Designing a minibinder against a Roseateles RND transporter

The target, an RND transporter from Roseateles or possibly one domain of it: MDHAAHAPAASVPAAPAPWTLGELRKIDAAGGKITLKHEEIAHLDMPPMTMGFRLRSPSLLEGRKVGERVRFRVEMQSGGLVVTALELAP

The starting design, a 72-residue minibinder: PPSPEEIREEVRELAEQLFGSPDEDVSPEEVRRAIARLVLRRYRDDEPERAIRPVLRSALRRYGLDVAPPPQ

Predicted starting complex, target first:
């Protein structure tokens, strides 16, 4: 059940950010932004909270709707947080 | 090591992303803490937290995130 919590952090090569879980709270497609109620984002040392994120691409919103549980990848780029992947949670 | 201007620009961009988007689901205090964590973490290896904190505090004040904003 807690498979992700027990998965070892085996040596990961220069891979993208790890998956983070959350709930999609708001979609601002015109602004290219979403609001996520997210769980801890370990690679950013960020506790669970609700916060807005900019999308790398509007195509990430295809098939998504408010209220879905999702997993996402986020990177801190110069001056901002950008969601680079967004999928339904397993 | 980051210059004060680089830190201010980082704070500005994060604040515009985080502060200007959300409705009632996101609190200004949580946004402030998130920005502070991100900046301190990003530059922790380059500059002691003590040197960065005053610049960070000043930058956050411009957005009313570190201290109560003045009444309009």
């Amino acid at each position: 059940m807690d498979h992700a919590a027990h998965a070892p952090a085996a040596s990961v090569p220069a891979a993208p950010a790890p998956w983070t879980l959350g709930e999609l709270r708001k979609i601002d497609a015109a602004g290219g932004k979403i609001t996520l109620k997210h769980e801890e984002i370990a690679h950013l040392d960020m506790p669970p909270m609700t916060m807005g994120f900019r999308l790398r691409s509007p195509s990430l919103l295809e098939g998504r709707k408010v209220g879905e549980r999702v997993r996402f990848r986020v990177e801190m780029q110069s001056g901002g947080l950008v969601v680079t992947a967004l999928e339904l949670a397993p | 090591p980051p210059s004060p201007e680089e830190i201010r620009e980082e704070v500005r961009e994060l604040a515009e992303q985080l502060f200007g988007s959300p409705d009632e689901d996101v609190s200004p205090e949580e946004v402030r803490r998130a920005i502070a964590r991100l900046v301190l973490r990003r530059y922790r290896d380059d500059e002691p937290e003590r040197a960065i904190r005053p610049v960070l505090r000043s930058a956050l004040r411009r957005y009313g995130l570190d201290v109560a904003p003045p009444p309009q």

The target site included a methionine-rich stretch from His43 to Arg54, running through helix, loop and strand. Nearby lay Thr35 and a loop, Gln77 to Gly80, flanked by the strand residues Met76 and Leu81. All structures and binding changes here were computed from modelled interfaces, and none was measured. The starting design, which had no reliable pose on the target, was the first incumbent, the best design so far against which each variant was compared.

1. S21T changed a binder loop and R37P changed helix 2, where neither original residue had assignable contacts. Predicted affinity was lower. The variant also lacked a reliable pose, so contacts offered no explanation, although proline may have disturbed the helix.

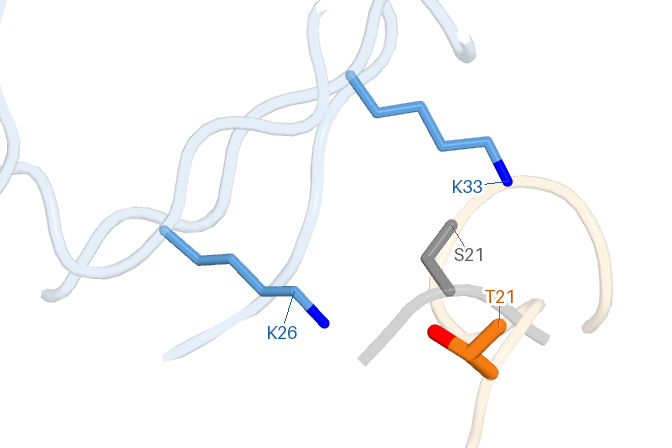
S21T near target Lys26 and Lys33, with the old side chain in gray, the new one in orange and target residues in blue. The close-ups each come from a single predicted structure, whose polar contacts are dashed; the discussion ignores those that don't recur across predictions.

2. R37L and R41S replaced two helix 2 arginines, neither with a known partner. This variant was predicted to bind worse. No dependable pose emerged, and the cost could not be assigned to either substitution.

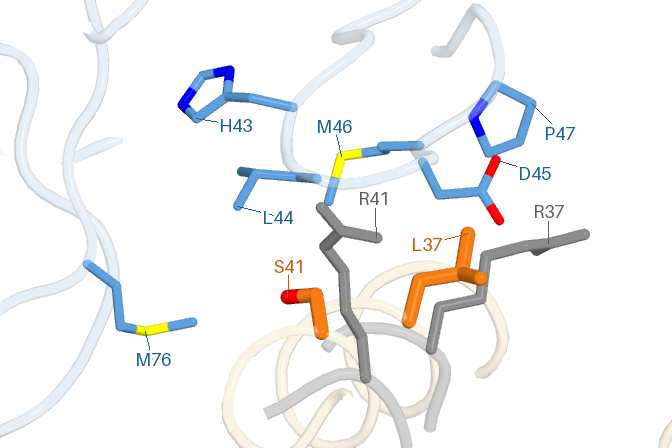
R37L and R41S beside target His43 to Pro47 and Met76.

3. E10D shortened an acidic side chain in helix 1, and L18F introduced an aromatic ring along the same helix. The old residues had no defined contacts. The pair was predicted to stabilize the complex and became the incumbent. A pose now appeared: binder Asp10 lay against target Met76 and hydrogen-bonded to the Gly79 backbone, while Phe18 rested on target Met49 and Met51. Flexible methionines accommodate aromatic rings well, so both substitutions plausibly helped.

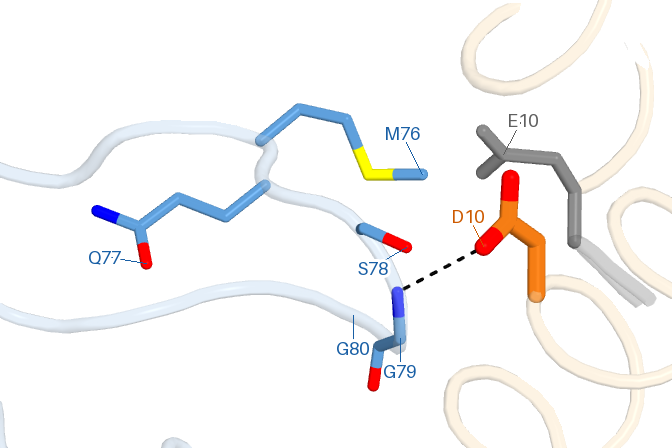
E10D beside target Met76 to Gly80.

4. D10N swapped a carboxylate for an amide at the binder residue touching target Met76 and Gly79. Predicted affinity was much lower, and the pose became uncertain. Asparagine is nearly the size of aspartate, which suggested that the charge, a stronger acceptor for a backbone NH, mattered here.

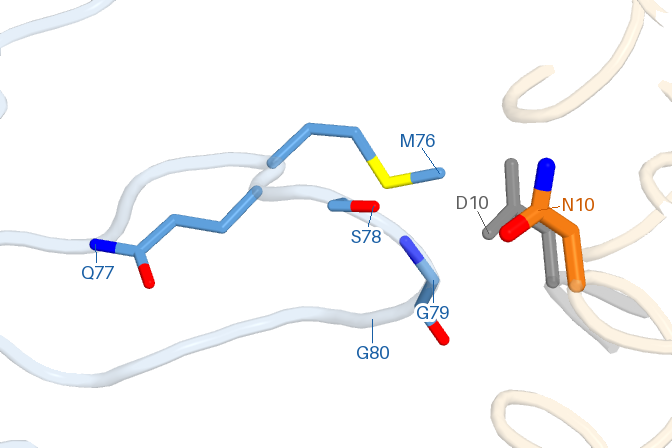
D10N beside target Met76 to Gly80.

5. A51E added a charge in binder helix 3, where alanine had no lasting target contact. Predicted binding was essentially unchanged, and the incumbent stayed. The glutamate found no partner either.

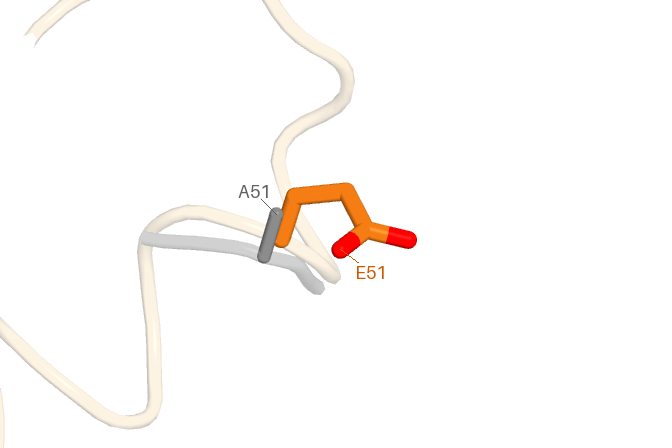
A51E, with no target residue close enough to draw.

6. R42V shortened a helix 2 residue that lay along target Met76, Gln77 and Ser78. The substitution was predicted to destabilize the complex severely, and no reliable pose remained. Arginine offers a long packing surface with a polar tip, and valine probably could not reach this partly polar patch.

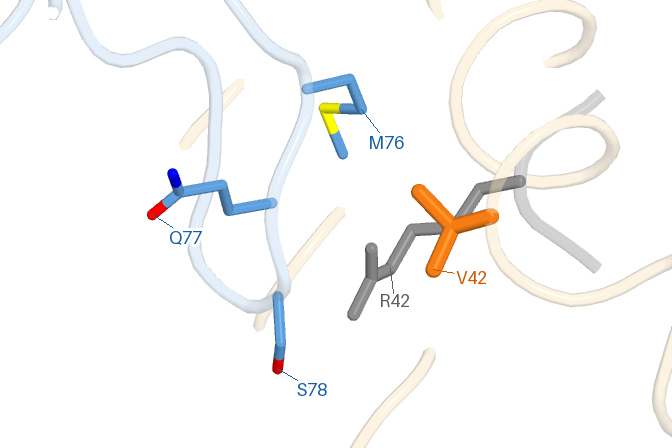
R42V beside target Met76, Gln77 and Ser78.

7. S21V, R42P and R62E came together. Binder Ser21 had touched target Met51, Arg42 had covered target Met76 to Ser78, and Arg62, in a loop, had no steady partner. The variant was predicted to bind much worse and could not be placed with confidence. Given variant 6, losing Arg42 was the likeliest cause, which left the other two substitutions unjudged.

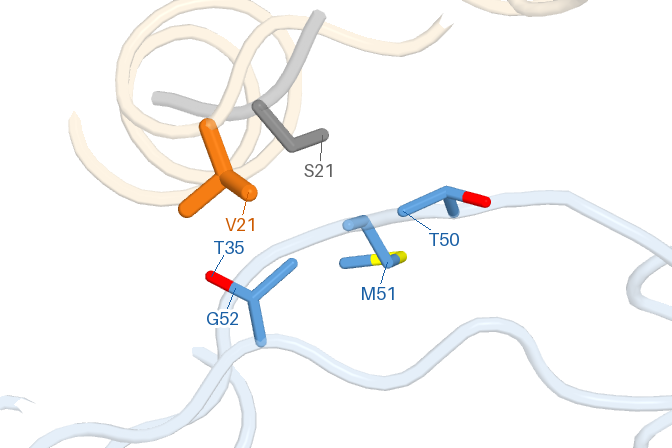
S21V, laid onto the earlier design's pose, near target Thr35 and Thr50 to Gly52.

8. L14V trimmed a helix 1 leucine nestled against target Met76, Gly80 and Leu81, while R42L replaced the arginine along Met76 to Ser78. Predicted affinity was far lower, with no trustworthy pose. Both substitutions shortened side chains around target Met76, and either could have loosened the packing.

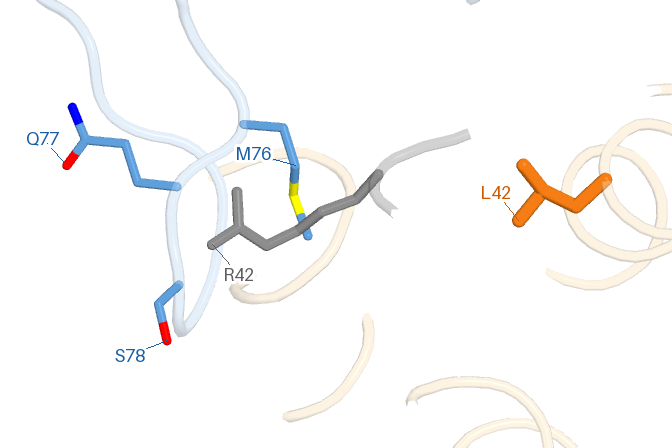
R42L, laid onto the earlier design's pose, beside target Met76 to Ser78.

9. E47I made a binder loop position hydrophobic, replacing a glutamate with no persistent target contact. The variant was predicted to bind better and became the incumbent. Ile47 also stayed clear of the target, so contacts did not explain the gain.

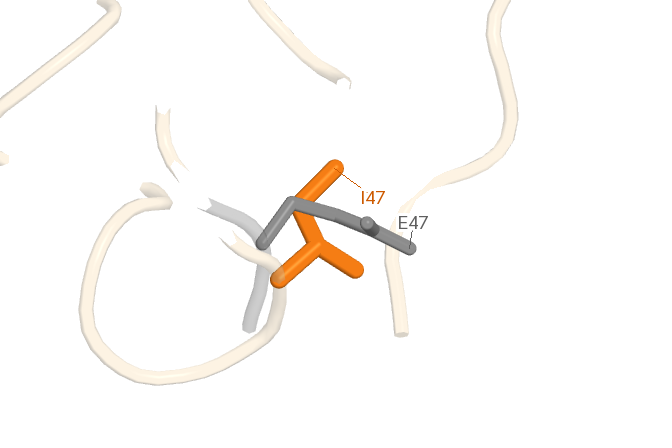
E47I, with no target residue close enough to draw.

10. E13A and L14R altered neighbours in helix 1. Binder Glu13 had rested on target Gly79, and Leu14 on Met76, Gly80 and Leu81. Together they were predicted to destabilize the complex greatly, and the pose was no longer dependable. Placing a charge in Leu14's nonpolar niche was probably costly, although E13A may have contributed.

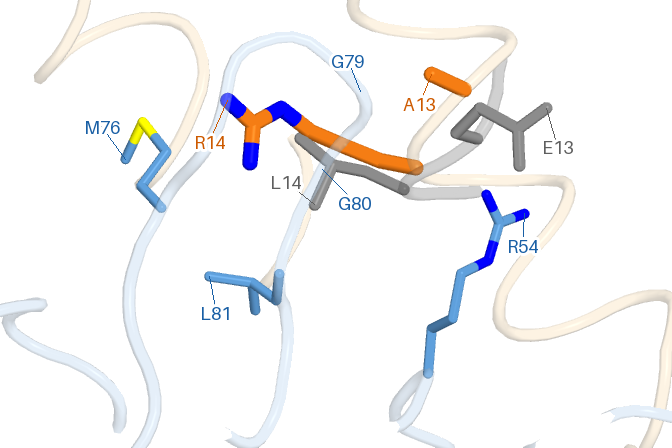
L14R and E13A near target Arg54, Met76 and Gly79 to Leu81.

11. D10H and E13Q replaced two helix 1 acids that both contacted target Gly79, with Asp10 also touching Met76. Predicted affinity was much lower. Both new residues touched Gly79, but position 10 lost its hydrogen bond and the binder shifted. Binder Leu14 left target Met76, and Gln17 lost its packing and backbone hydrogen bond with target Gly52. New links from binder Asp23, Asp25 and Val26 to target Thr35, Arg25 and Thr50, respectively, evidently did not compensate. As in variant 4, Asp10 appeared to help hold helix 1 in place.

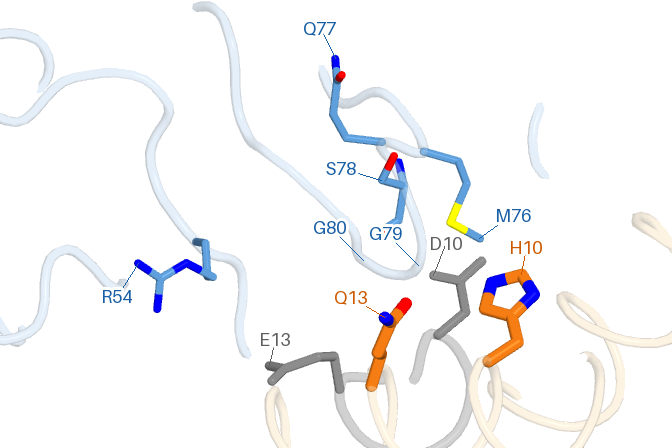
D10H and E13Q near target Arg54 and Met76 to Gly80.

12. L14V returned with F18E and E24Q. Binder Leu14 had contacted target Met76, Gly80 and Leu81, Phe18 had sat among target Met46, Met49 and Met51, and the loop residue Glu24 had hydrogen-bonded to target Thr50. The combination was predicted to bind far worse and had no clear pose. A carboxylate among methionines seemed especially unsuitable, but all three substitutions altered contacts.

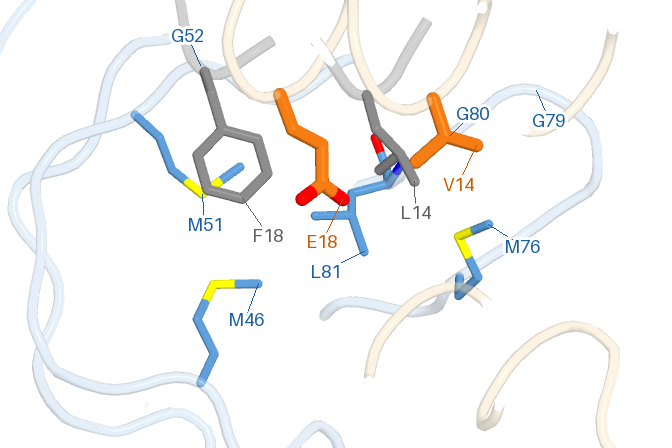
F18E and L14V, laid onto the earlier design's pose, near target Met46, Met51, Met76 and Leu81.

13. Q17V in helix 1 accompanied L38Y in helix 2. Binder Gln17 had packed against target Gly52 and Leu81 and hydrogen-bonded to both backbones, using its own backbone for Gly52. Leu38 had touched target Leu44 and Leu81. A large destabilization of the complex was predicted, and the pose became unreliable. Valine has no side-chain hydrogen-bonding group, and tyrosine may have crowded the target's leucines.

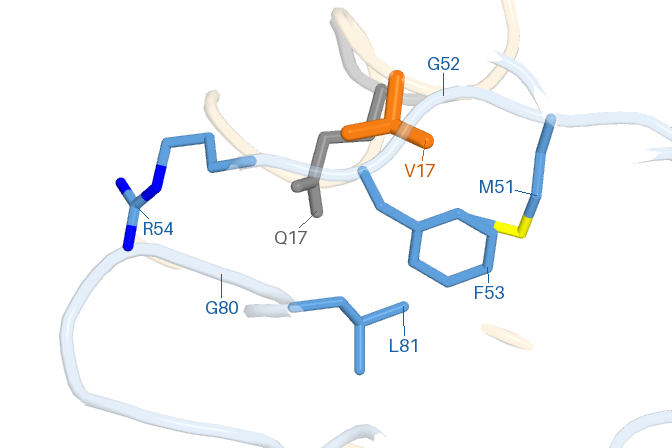
Q17V, laid onto the earlier design's pose, near target Met51 to Arg54, Gly80 and Leu81.

14. S21V was paired with E30T in helix 2. Binder Ser21 had only grazed target Thr35, Thr50 and Met51, and Glu30 had no stable contact. Predicted affinity was higher, and both substitutions were kept. Val21 packed properly against those three residues, while Thr30 brushed target Pro47 and Met49. Valine's methyl groups probably filled the strand surface better, though its contribution was not isolated.

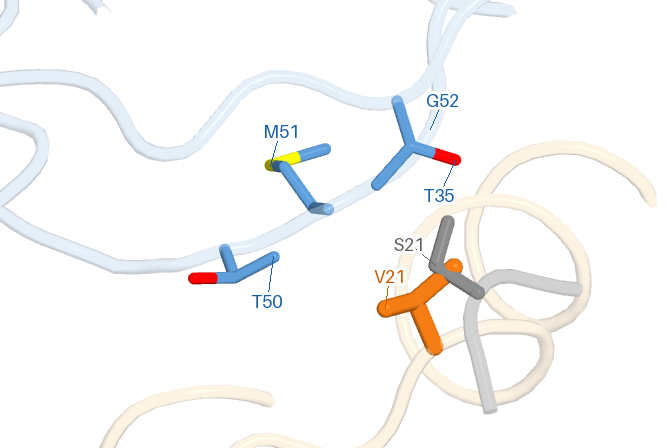
S21V near target Thr35 and Thr50 to Gly52.

15. E9R reversed the charge of a helix 1 residue with no regular target contact. Predicted affinity was about the same, and the incumbent stood. Binder Arg9 did hydrogen-bond to target Ser78, but a bond at an exposed edge may be worth little more than the bonds to water it replaces.

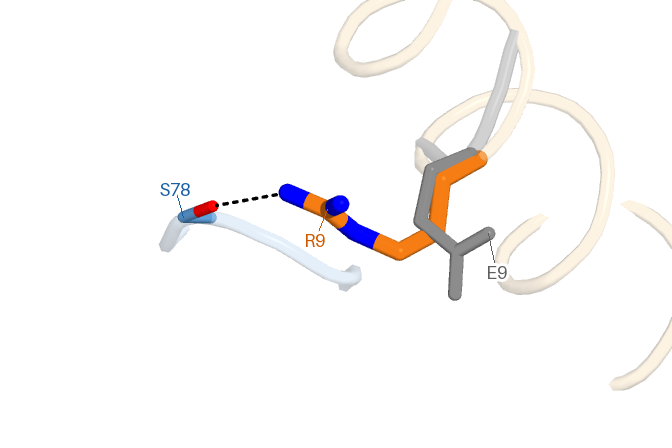
E9R beside target Ser78.

16. E13G, R42P and P69A changed the binder residue on target Gly79, the arginine along target Met76 to Ser78, and a loop proline without steady contacts. The variant was predicted to bind worse. Gly13 scarcely reached Gly79, and neither Pro42 nor Ala69 held a contact, although binder Gln17 gained one with target Gly80. Lost packing and two residues unfavorable to helices could account for the decline.

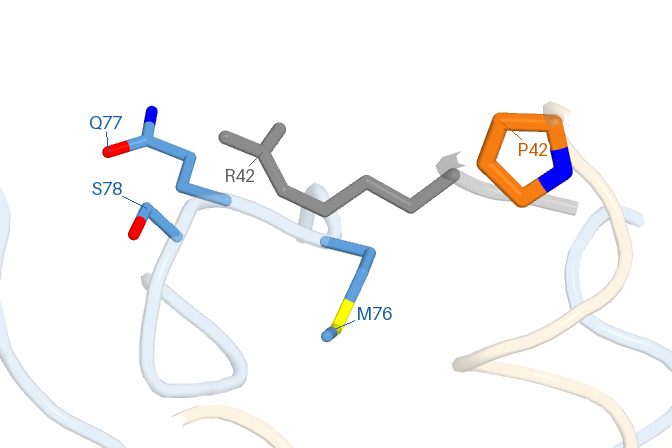
R42P beside target Met76 to Ser78.

17. E9R was tried with R32V in helix 2, and neither old residue had a lasting partner on the target. The pair was predicted to stabilize the complex and was carried forward. Binder Arg9 only skimmed target Ser78 and Val32 made no steady contact, but Phe18 now also reached target Leu81. Since E9R alone had been neutral, R32V or the pairing seemed responsible, perhaps through a subtle adjustment of the helices.

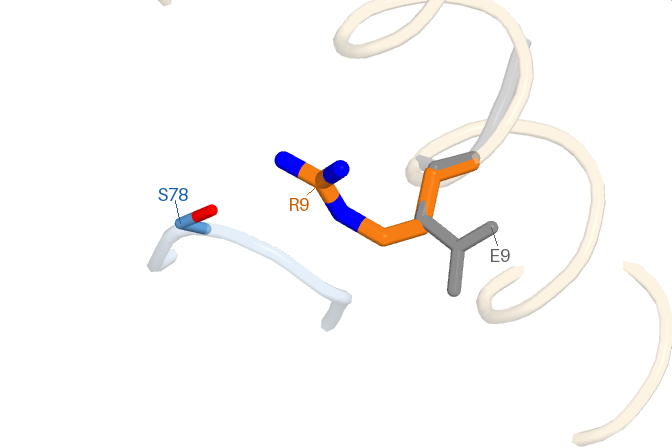
E9R beside target Ser78.

18. S3T in the N-terminal loop, E6D in helix 1 and P54A in helix 3 all replaced binder residues without steady target contacts. Predicted affinity was higher, making this the incumbent. The new residues made no such contacts either. Removing a helical proline might have steadied the fold, but the interface gave no explanation.

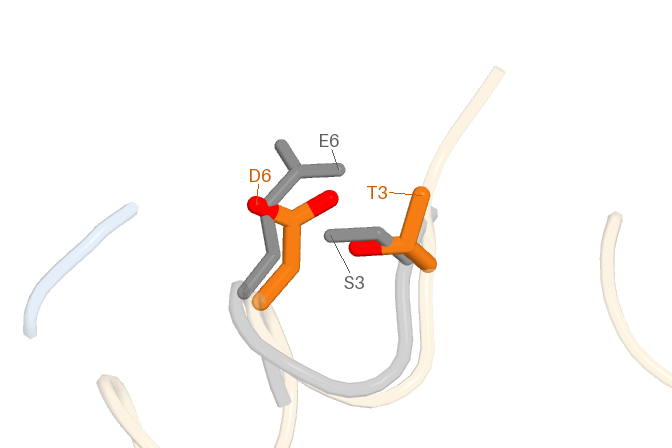
E6D and S3T, with no target residue close enough to draw.

19. D46S in a loop and S58E in helix 3 changed two more binder residues that had no consistent target contact. The variant was predicted to bind about equally well and was not kept. Neither new residue engaged the target, and a salt bridge gained between binder Arg37 and target Asp45 brought no evident benefit.

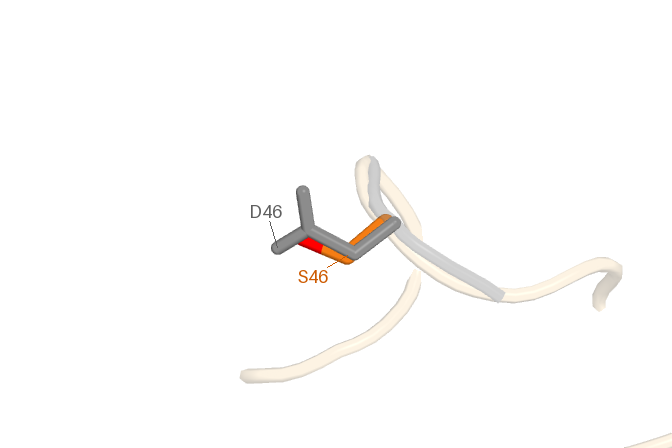
D46S, with the old binder laid onto the new pose and no target residue close enough to draw.

Variant 18 was the best overall, with a confidently modelled interface and far higher predicted affinity than the start. It carried S3T, E6D, E9R, E10D, L18F, S21V, E30T, R32V, E47I and P54A.

The final sequence: PPTPEDIRRDVRELAEQFFGVPDEDVSPETVVRAIARLVLRRYRDDIPERAIRAVLRSALRRYGLDVAPPPQ

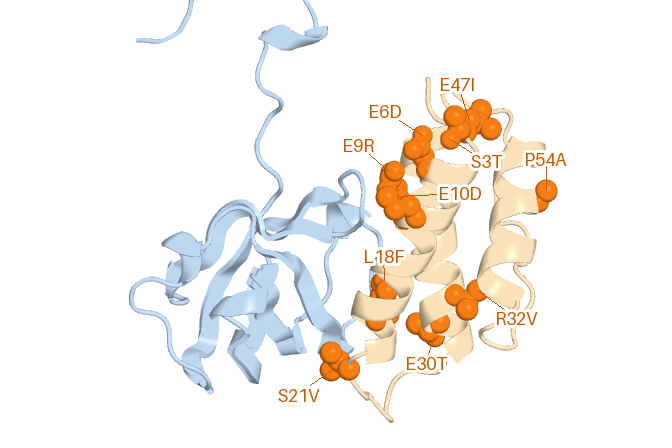
The whole final complex, with the target in pale blue, the binder in pale orange and side chains that differ from the start as orange spheres.

For this target, the predictions favored a nonpolar centre held by well-placed polar residues. Binder Phe18 lay among target Met46, Met49, Met51 and Leu81, while Leu14 and Leu38 both covered target Met76 and Leu81. In the binder loop, small hydrophobic residues suited the target strand, with Val21 against Thr35, Thr50 and Met51, and Val26 against Met49.

Around that centre, single substitutions gave the clearest support for a short carboxylate at binder position 10, bonded to the target Gly79 backbone, and a long arginine at 42, along target Met76 to Ser78. Binder Gln17 bonded to the backbones of target Gly52 and Leu81, Asp23 to that of Thr50, and Arg41 to that of His43 while also pairing with target Asp45. These three positions were never tested alone.

The predictions argued against neutralizing binder Asp10 or shortening Arg42. With less certainty, because the substitutions came in groups, they also disfavored charge at 14 or 18, valine at 14 or 17, tyrosine at 38 and proline in helix 2. An extra polar contact at the rim did not by itself improve predicted binding, whereas some substitutions away from the interface did, for reasons the contacts left open.